User: The target is a DUF6894 domain-containing protein from Aureimonas.

Target sequence: MRYYFNQIKGDGVVLDHEGSEHPDLAAALTEAVDAAREIMAVAVRSGWDISHEAFEVLDETHQVLARVPFSTVLSQREPSTKL

Starting nanobody, numbered sequentially along the chain: EVQLVESGGGLVQAGDSLRLSCTASGRTEGITSVAWFRQAPGKEREFVSVINLVGGLTDYADSVRGRFSISADSAKNTVYLQMNSLKPEDTAVYYCAVSRDYGVALLLGPESYDHWGQGTQVTVSS

Co-folded model of the target and the binder:
Amino acid sequence: MRYYFNQIKGDGVVLDHEGSEHPDLAAALTEAVDAAREIMAVAVRSGWDISHEAFEVLDETHQVLARVPFSTVLSQREPSTKL
Amino acid sequence: EVQLVESGGGLVQAGDSLRLSCTASGRTEGITSVAWFRQAPGKEREFVSVINLVGGLTDYADSVRGRFSISADSAKNTVYLQMNSLKPEDTAVYYCAVSRDYGVALLLGPESYDHWGQGTQVTVSS
Repeated sequence: MRYYFNQIKGDGVVLDHEGSEHPDLAAALTEAVDAAREIMAVAVRSGWDISHEAFEVLDETHQVLARVPFSTVLSQREPSTKL
Repeated sequence: EVQLVESGGGLVQAGDSLRLSCTASGRTEGITSVAWFRQAPGKEREFVSVINLVGGLTDYADSVRGRFSISADSAKNTVYLQMNSLKPEDTAVYYCAVSRDYGVALLLGPESYDHWGQGTQVTVSS
């Protein structure tokens, strides 16, 4: 299934025109987290904090399935076992 | 299996507030997202709000941003939706839903949620 990763920057958007194939949304989200970490690493080397940015992950119909805030991709907190 | 029970709905006038509760019981381990969706008559179910329990972040549909607030009380296995400044267009059945094993993502689509409550009716008269 094809997913699109649009990068949300302040009041601008970088569109993913090509998309990429993933077996499911969970796999697409793993890629989005990895990509966000890579972009943040490059930004840090140049002295920029882009933690306010996010990915929006869309399906082939351009429905937004998820948002991945860059502020969360460096989290050390494990998944909750309670609400 | 997890069980979800919504409560707190009712009939109110425009400008009023309500607080919805979603209480989880049974198998609650691994839940990473809790969301509220709503469905008005003749419309598709739409996203209202989500809380990600891993990172603590929240998100809201634009139509409710600034008016609604989602929070969690893990000691009570309960997620709340505080709804302020209610409008007639907020009239709907409100559903809570949970998803597991999605890490830090804010899940906005109903297809990502595998367990749903029965819904609670909110009616806002003008």

Reply: All the structures and binding outcomes here are computed predictions, and none comes from an assay.

User: What's the binding verdict on the first trial, S112A?

Reply: Favorable: stronger predicted binding. Position 112, in the binder's CDR3, only grazes the target's Leu25 as either serine or alanine. Dropping a hydroxyl beside a leucine may suit that greasy spot, but the contacts don't explain the gain. Ala112 enters the baseline.

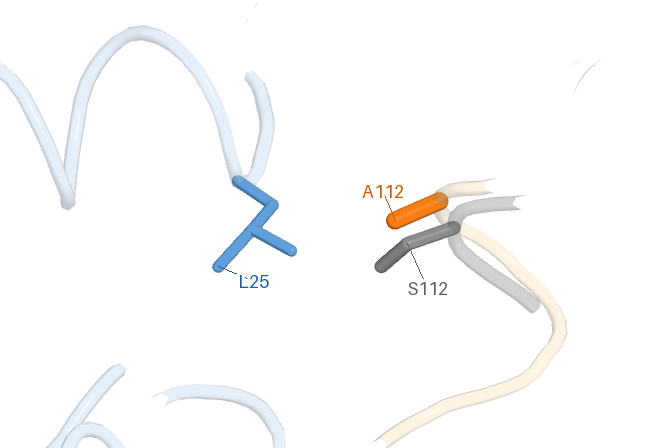
S112A beside the target's Leu25, with the old side chain in gray, the new one in orange and target residues in blue. Throughout, dashed lines are the polar contacts of just the one model drawn; only those that persist from model to model count as bonds in the text.

User: Would you label V54W beneficial, detrimental or neutral?

Reply: Detrimental to predicted binding. The binder's Val54, in CDR2, just brushes the target's Arg77, while tryptophan lies against both Arg77 and Pro79. These sit near the end of the target chain, which may be too mobile to reward a bulky partner. Val54 stays.

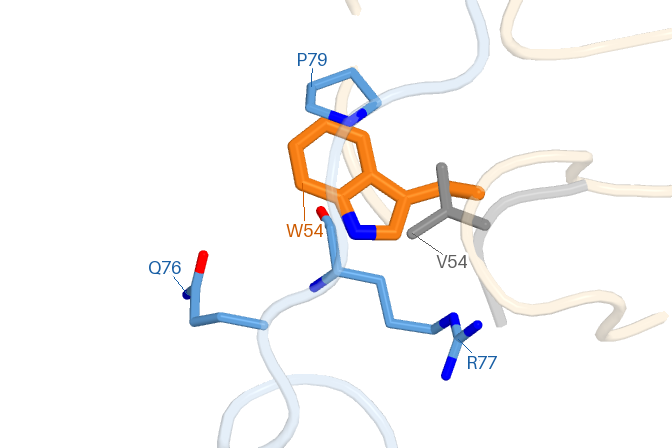
V54W with the target's Gln76, Arg77 and Pro79.

User: What does L57M+L108Y do to complex formation?

Reply: It is predicted to leave it about the same. In CDR2, Met57 meets the target's Pro69 and Thr72 just as leucine does. In CDR3, Tyr108 keeps the backbone hydrogen bond to the target's Leu65 and extends its contact from Ala66 alone to the stretch from Val64 to Arg67.

Meanwhile, the binder's Asp59 loses its salt bridge to Arg67, Leu106 loses contact with Pro69, and Gly109 loses its backbone bond to Leu65. Gains and losses may cancel, and neither change is kept.

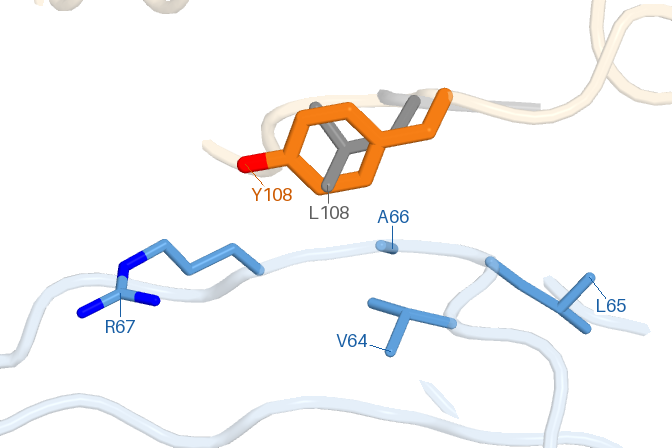
L108Y with the target's Val64, Leu65, Ala66 and Arg67.

User: Is L106Q expected to strengthen or weaken binding?

Reply: It is predicted to weaken it. The binder's Leu106 makes a backbone hydrogen bond with Arg67, on a target strand, and rests against Arg67 and Pro69. Glutamine keeps the bond and the Pro69 contact but no longer nestles against Arg67. A polar amide is probably a poorer partner for the hydrocarbon stem of arginine. Leu106 remains.

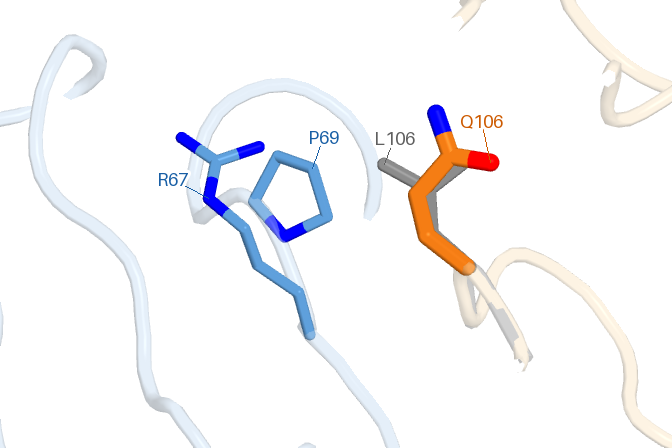
L106Q with the target's Arg67 and Pro69.

User: How does E29F stack up against the baseline?

Reply: Behind it in predicted binding. The baseline's Glu29, in CDR1, has no lasting contact with the target, and phenylalanine only skims the target's Thr81. The change may expose a hydrophobic ring with little to bury it against, and it is dropped.

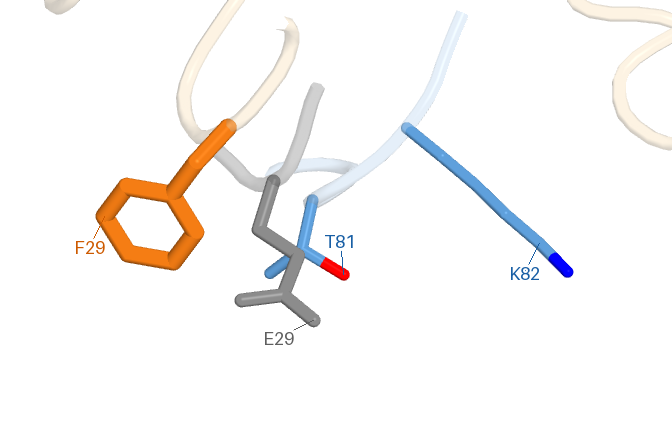
E29F with the target's Thr81 and Lys82.

User: What's the verdict on V54I+G55P+L106Y+G109A?

Reply: Very unfavorable: much weaker predicted binding. In the baseline, the binder's Val54 and Gly55 lightly touch the target's Arg77, while Leu106 and Gly109 bond through their backbones to Arg67 and Leu65. The variant cannot be placed reliably on the target, so its contacts are unknown.

Replacing glycines could strain the loops, and tyrosine could crowd the strand, but no single change can be blamed. The baseline stands.

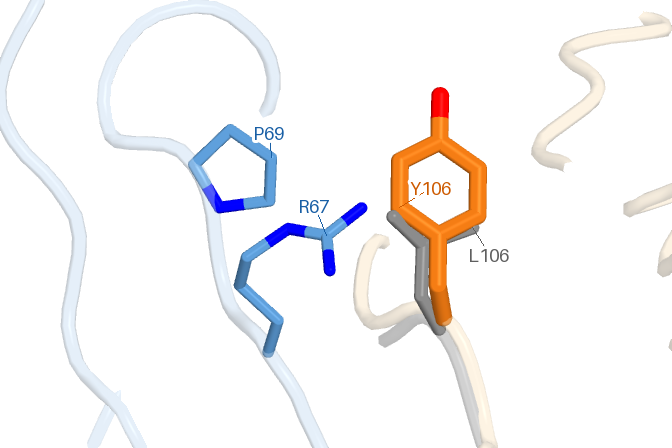
L106Y with the target's Arg67 and Pro69.

User: Which label fits V34A+S99G+L108F+A112S: beneficial, detrimental or neutral?

Reply: Detrimental, by the prediction. The binder's Ala34 gains a faint touch on the target's Leu83, and position 99 stays out of steady contact. Phe108 covers Val64 through Arg67 and keeps its backbone bond, but Leu106 loses Pro69 and Gly109 loses its bond to Leu65.

Ser112 grazes Leu25 and Leu65, and it undoes the first trial's favorable change. That reversal may contribute, as may a floppier CDR3 with Gly99. None of these is carried forward.

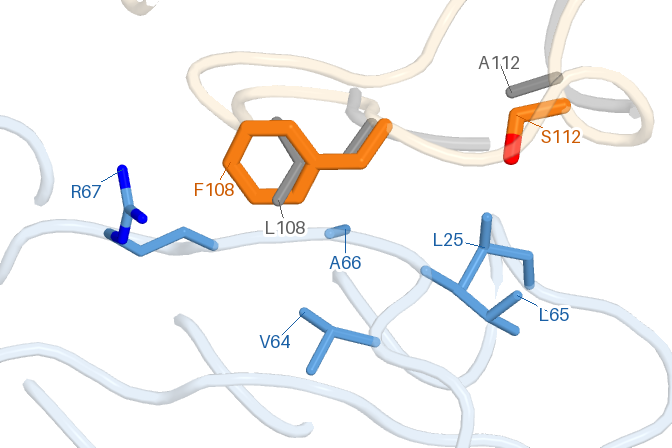
L108F and A112S with the target's Leu25 and Val64 through Arg67.

User: What is the predicted effect of V104N+L108Y on complex formation?

Reply: It is predicted to be favored. The binder's Val104 simply leans on Thr72, in a target helix. Asn104 keeps that contact and adds a hydrogen bond from its own backbone. Tyr108 again spreads over Val64 through Arg67. The Asp59 salt bridge and the contact between Leu106 and Pro69 go, but this time Gly109 keeps its bond.

Since Tyr108 gives no net gain alongside Met57, Asn104 may be the difference, though neither is tried alone. Both join the baseline.

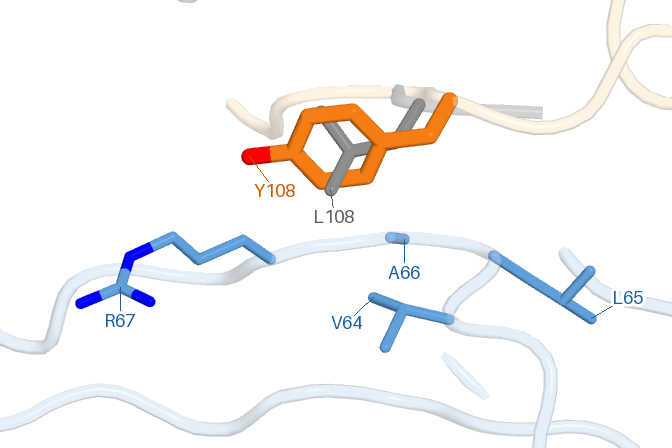
L108Y with the target's stretch from Val64 to Arg67.

User: On this baseline, does L106Q strengthen or weaken binding?

Reply: It is predicted to weaken it greatly. The binder's Gln106 retains the backbone bond to the target's Arg67 but gives up leucine's close fit against that residue, and it has no Pro69 contact to fall back on. Nearby, Asn104 trades the bond from its own backbone for one to the backbone of Thr72. This again suggests that position 106 needs a nonpolar side chain, and leucine stays.

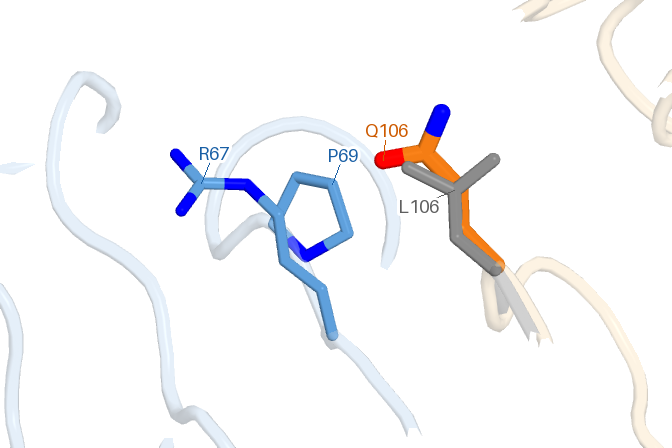
L106Q beside the target's Arg67 and Pro69.

User: How does G55F compare with the baseline?

Reply: It comes out ahead in predicted binding. The binder's Gly55 has no side chain and no steady target contact. Phenylalanine reaches from CDR2 to the target's Thr72 and Ser75, next to where Asn104 sits. Burying the ring there probably outweighs the contact that the binder's Leu57 loses with Pro69. Phe55 is carried forward.

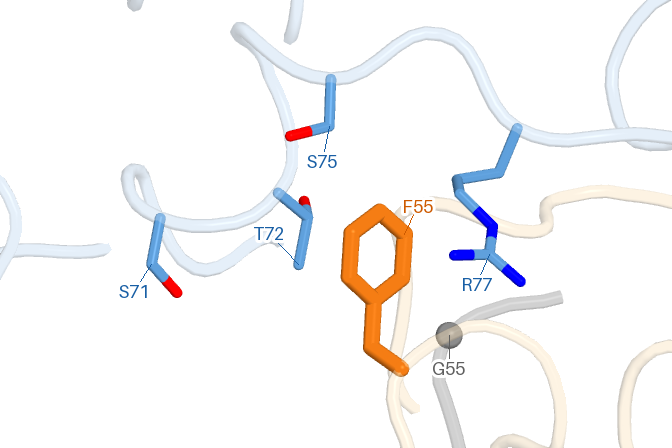
G55F with the target's Ser71, Thr72, Ser75 and Arg77.

User: What's the binding verdict on L106F+Y108L?

Reply: Strongly unfavorable: far weaker predicted binding. The binder's Phe106 keeps its hold on the target's Arg67 and adds Pro69. Leu108 keeps the backbone bond to Leu65, but its other contacts shrink to Ala66. The Asp59 salt bridge returns, and the binder's Ser74 gains a backbone bond to Leu83.

Those additions don't rescue it. The ring at 106 may fit poorly, or the lost coverage at 108 may matter, and this pair can't separate the two. The baseline is unchanged.

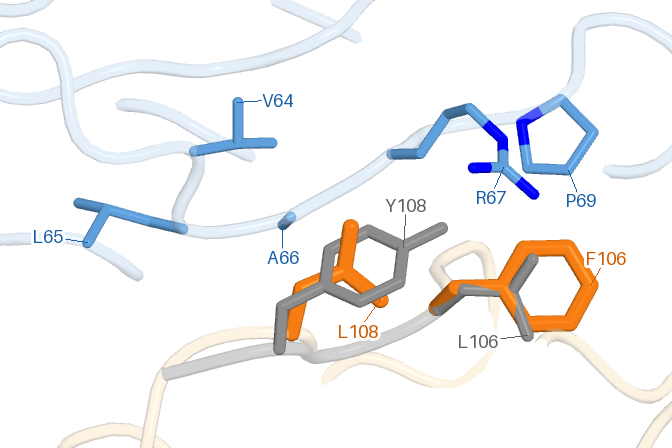
Y108L and L106F with the target's Val64 through Arg67 and Pro69.

User: Is N104H+Y108L beneficial, detrimental or neutral?

Reply: Neutral for predicted binding. In this baseline, Asn104 touches the target's Val33 and Thr72 and hydrogen-bonds with Thr72 through both residues' backbones. Histidine, also polar, reproduces all of that. Leu108 covers Val64 through Ala66 here, missing Arg67, from which Leu106 also slips.

Elsewhere, Asp59 regains its salt bridge, and the binder's Glu29 and Gly30 engage Thr81 and Ser80. Leu108 is tolerated here, which casts suspicion on Phe106 in the previous trial. Neither change is adopted.

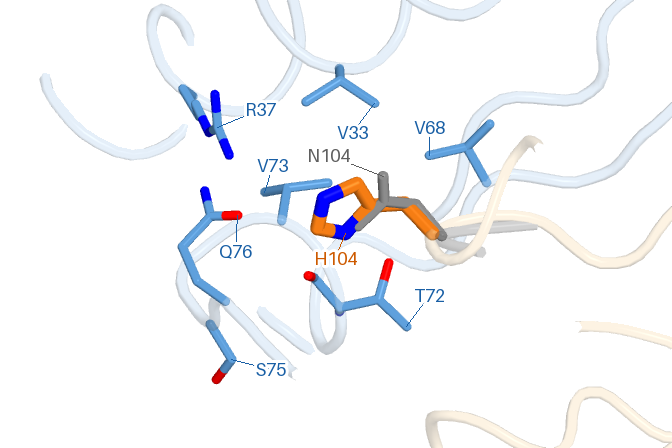
N104H with nearby target residues, including Val33, Thr72 and Ser75.

User: How does R100V+Y102F affect complex formation?

Reply: It is predicted to make no real difference, although the binder's pose shifts. Position 100 in CDR3 makes no steady contact as arginine or valine. Phe102 sits against Ala26 and Leu29 on a target helix, as tyrosine does, so the hydroxyl seems dispensable. The baseline keeps Arg100 and Tyr102.

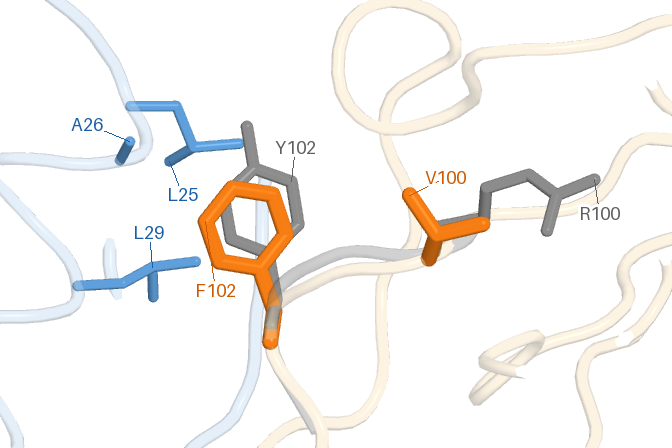
Y102F and R100V with the target's Leu25, Ala26 and Leu29.

User: Does E29S+Y102N+G103P+L106I strengthen or weaken binding?

Reply: It is predicted to strengthen it. The binder's Asn102 still meets the target's Ala26 and Leu29, so a ring appears unnecessary there. Ile106 preserves both the backbone bond and the nonpolar contact with Arg67. Positions 29 and 103 of the binder have no steady contact before or after, while its Ala105 gains one with the target's Leu29.

Proline may stiffen CDR3 in a useful shape, but the credit belongs to the whole set, which enters the baseline.

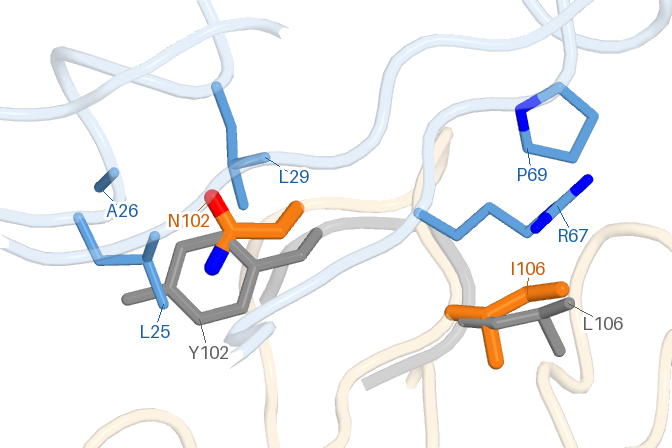
L106I and Y102N with the target's Leu25, Ala26, Leu29, Arg67 and Pro69.

User: Where does V54Y+F55Y+L57Q+N104T stand against the baseline?

Reply: Far behind in predicted binding. The binder's Tyr54, unlike valine, lies along the target's Arg77 through Pro79 and hydrogen-bonds there. Tyr55 keeps the ring's contacts with Thr72 and Ser75 and adds hydrogen bonds to both. Gln57, like leucine, only brushes Pro69 and Thr72.

However, Thr104 loses Val33 and the bond to the backbone of Thr72, and Asn102 loses Ala26. These helix contacts may matter more than new polar bonds, which must compete with water. The set is not kept.

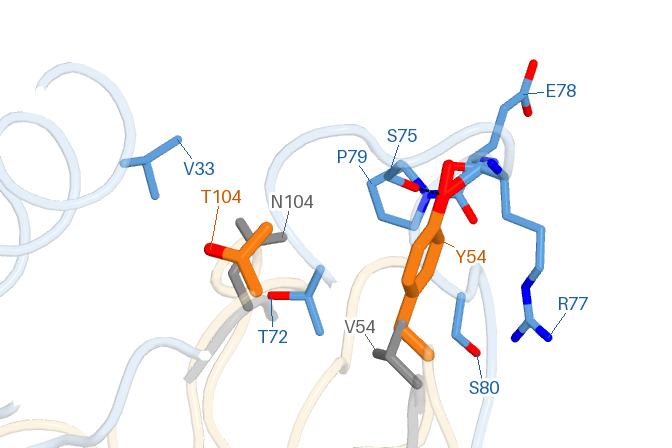
N104T and V54Y with target residues including Val33, Thr72, Arg77 and Pro79.

User: And the verdict on L57V+N102P?

Reply: Very unfavorable: much weaker predicted binding. The binder's shorter Val57 loses leucine's light touch on the target's Pro69 and Thr72. Pro102 keeps Leu29 but loses Ala26. Consecutive prolines at 102 and 103 may bend CDR3 away from a good fit, though the change at 57 could contribute. Neither is retained.

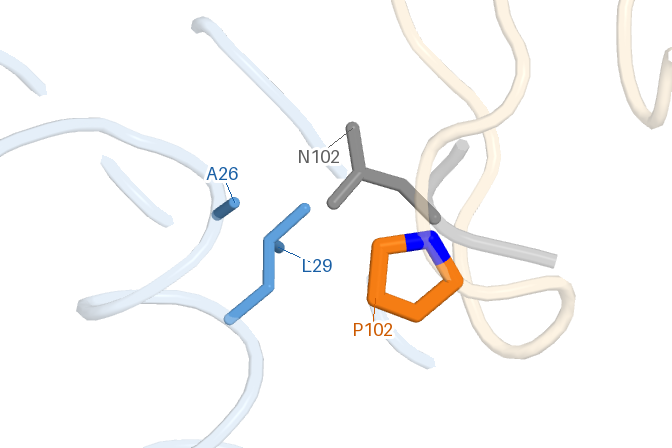
N102P with the target's Ala26 and Leu29.

User: Which design is best overall, and what does this target want?

Reply: The best is the baseline from the fourteenth trial, carrying E29S+G55F+Y102N+G103P+V104N+L106I+L108Y+S112A. It is predicted to bind far better than the start, with a confidently modelled interface.

Final sequence: EVQLVESGGGLVQAGDSLRLSCTASGRTSGITSVAWFRQAPGKEREFVSVINLVFGLTDYADSVRGRFSISADSAKNTVYLQMNSLKPEDTAVYYCAVSRDNPNAILYGPEAYDHWGQGTQVTVSS

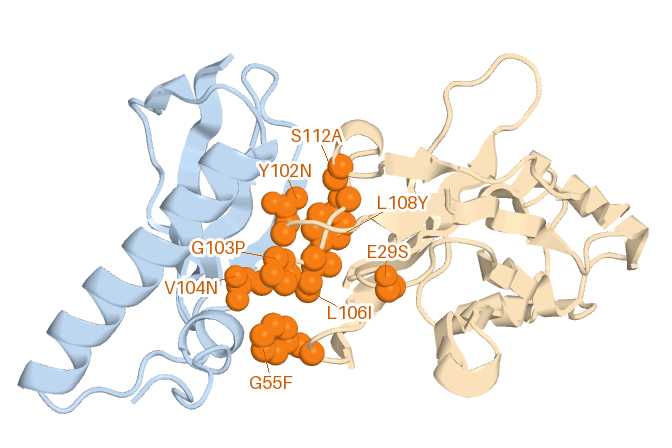
The whole final complex, with the target in pale blue, the binder in pale orange and side chains that differ from the start as orange spheres.

The predictions favor a CDR3 that pairs with the target's strand, with backbone bonds from binder position 106 to Arg67 and from 108 and 109 to Leu65. Position 106 does best with leucine or isoleucine. Tyrosine at 108 covers Val64 through Arg67, though leucine can serve alongside His104.

On the target's helices, they favor asparagine or histidine at 104 against Val33 and Thr72, Phe55 against Thr72 and Ser75, and Ala105 against Leu29. Position 102 accepts tyrosine, phenylalanine or asparagine, each reaching Ala26 and Leu29, and alanine is preferred to serine at 112.

They disfavor glutamine at 106, tryptophan at 54 and phenylalanine at 29. Rings at 106, Tyr54, Thr104 and Pro102 are also suspect, although they appear only in combinations. The Asp59 salt bridge seems expendable, and extra contacts with the target's tail, from Arg77 onward, bring no predicted gain in these trials.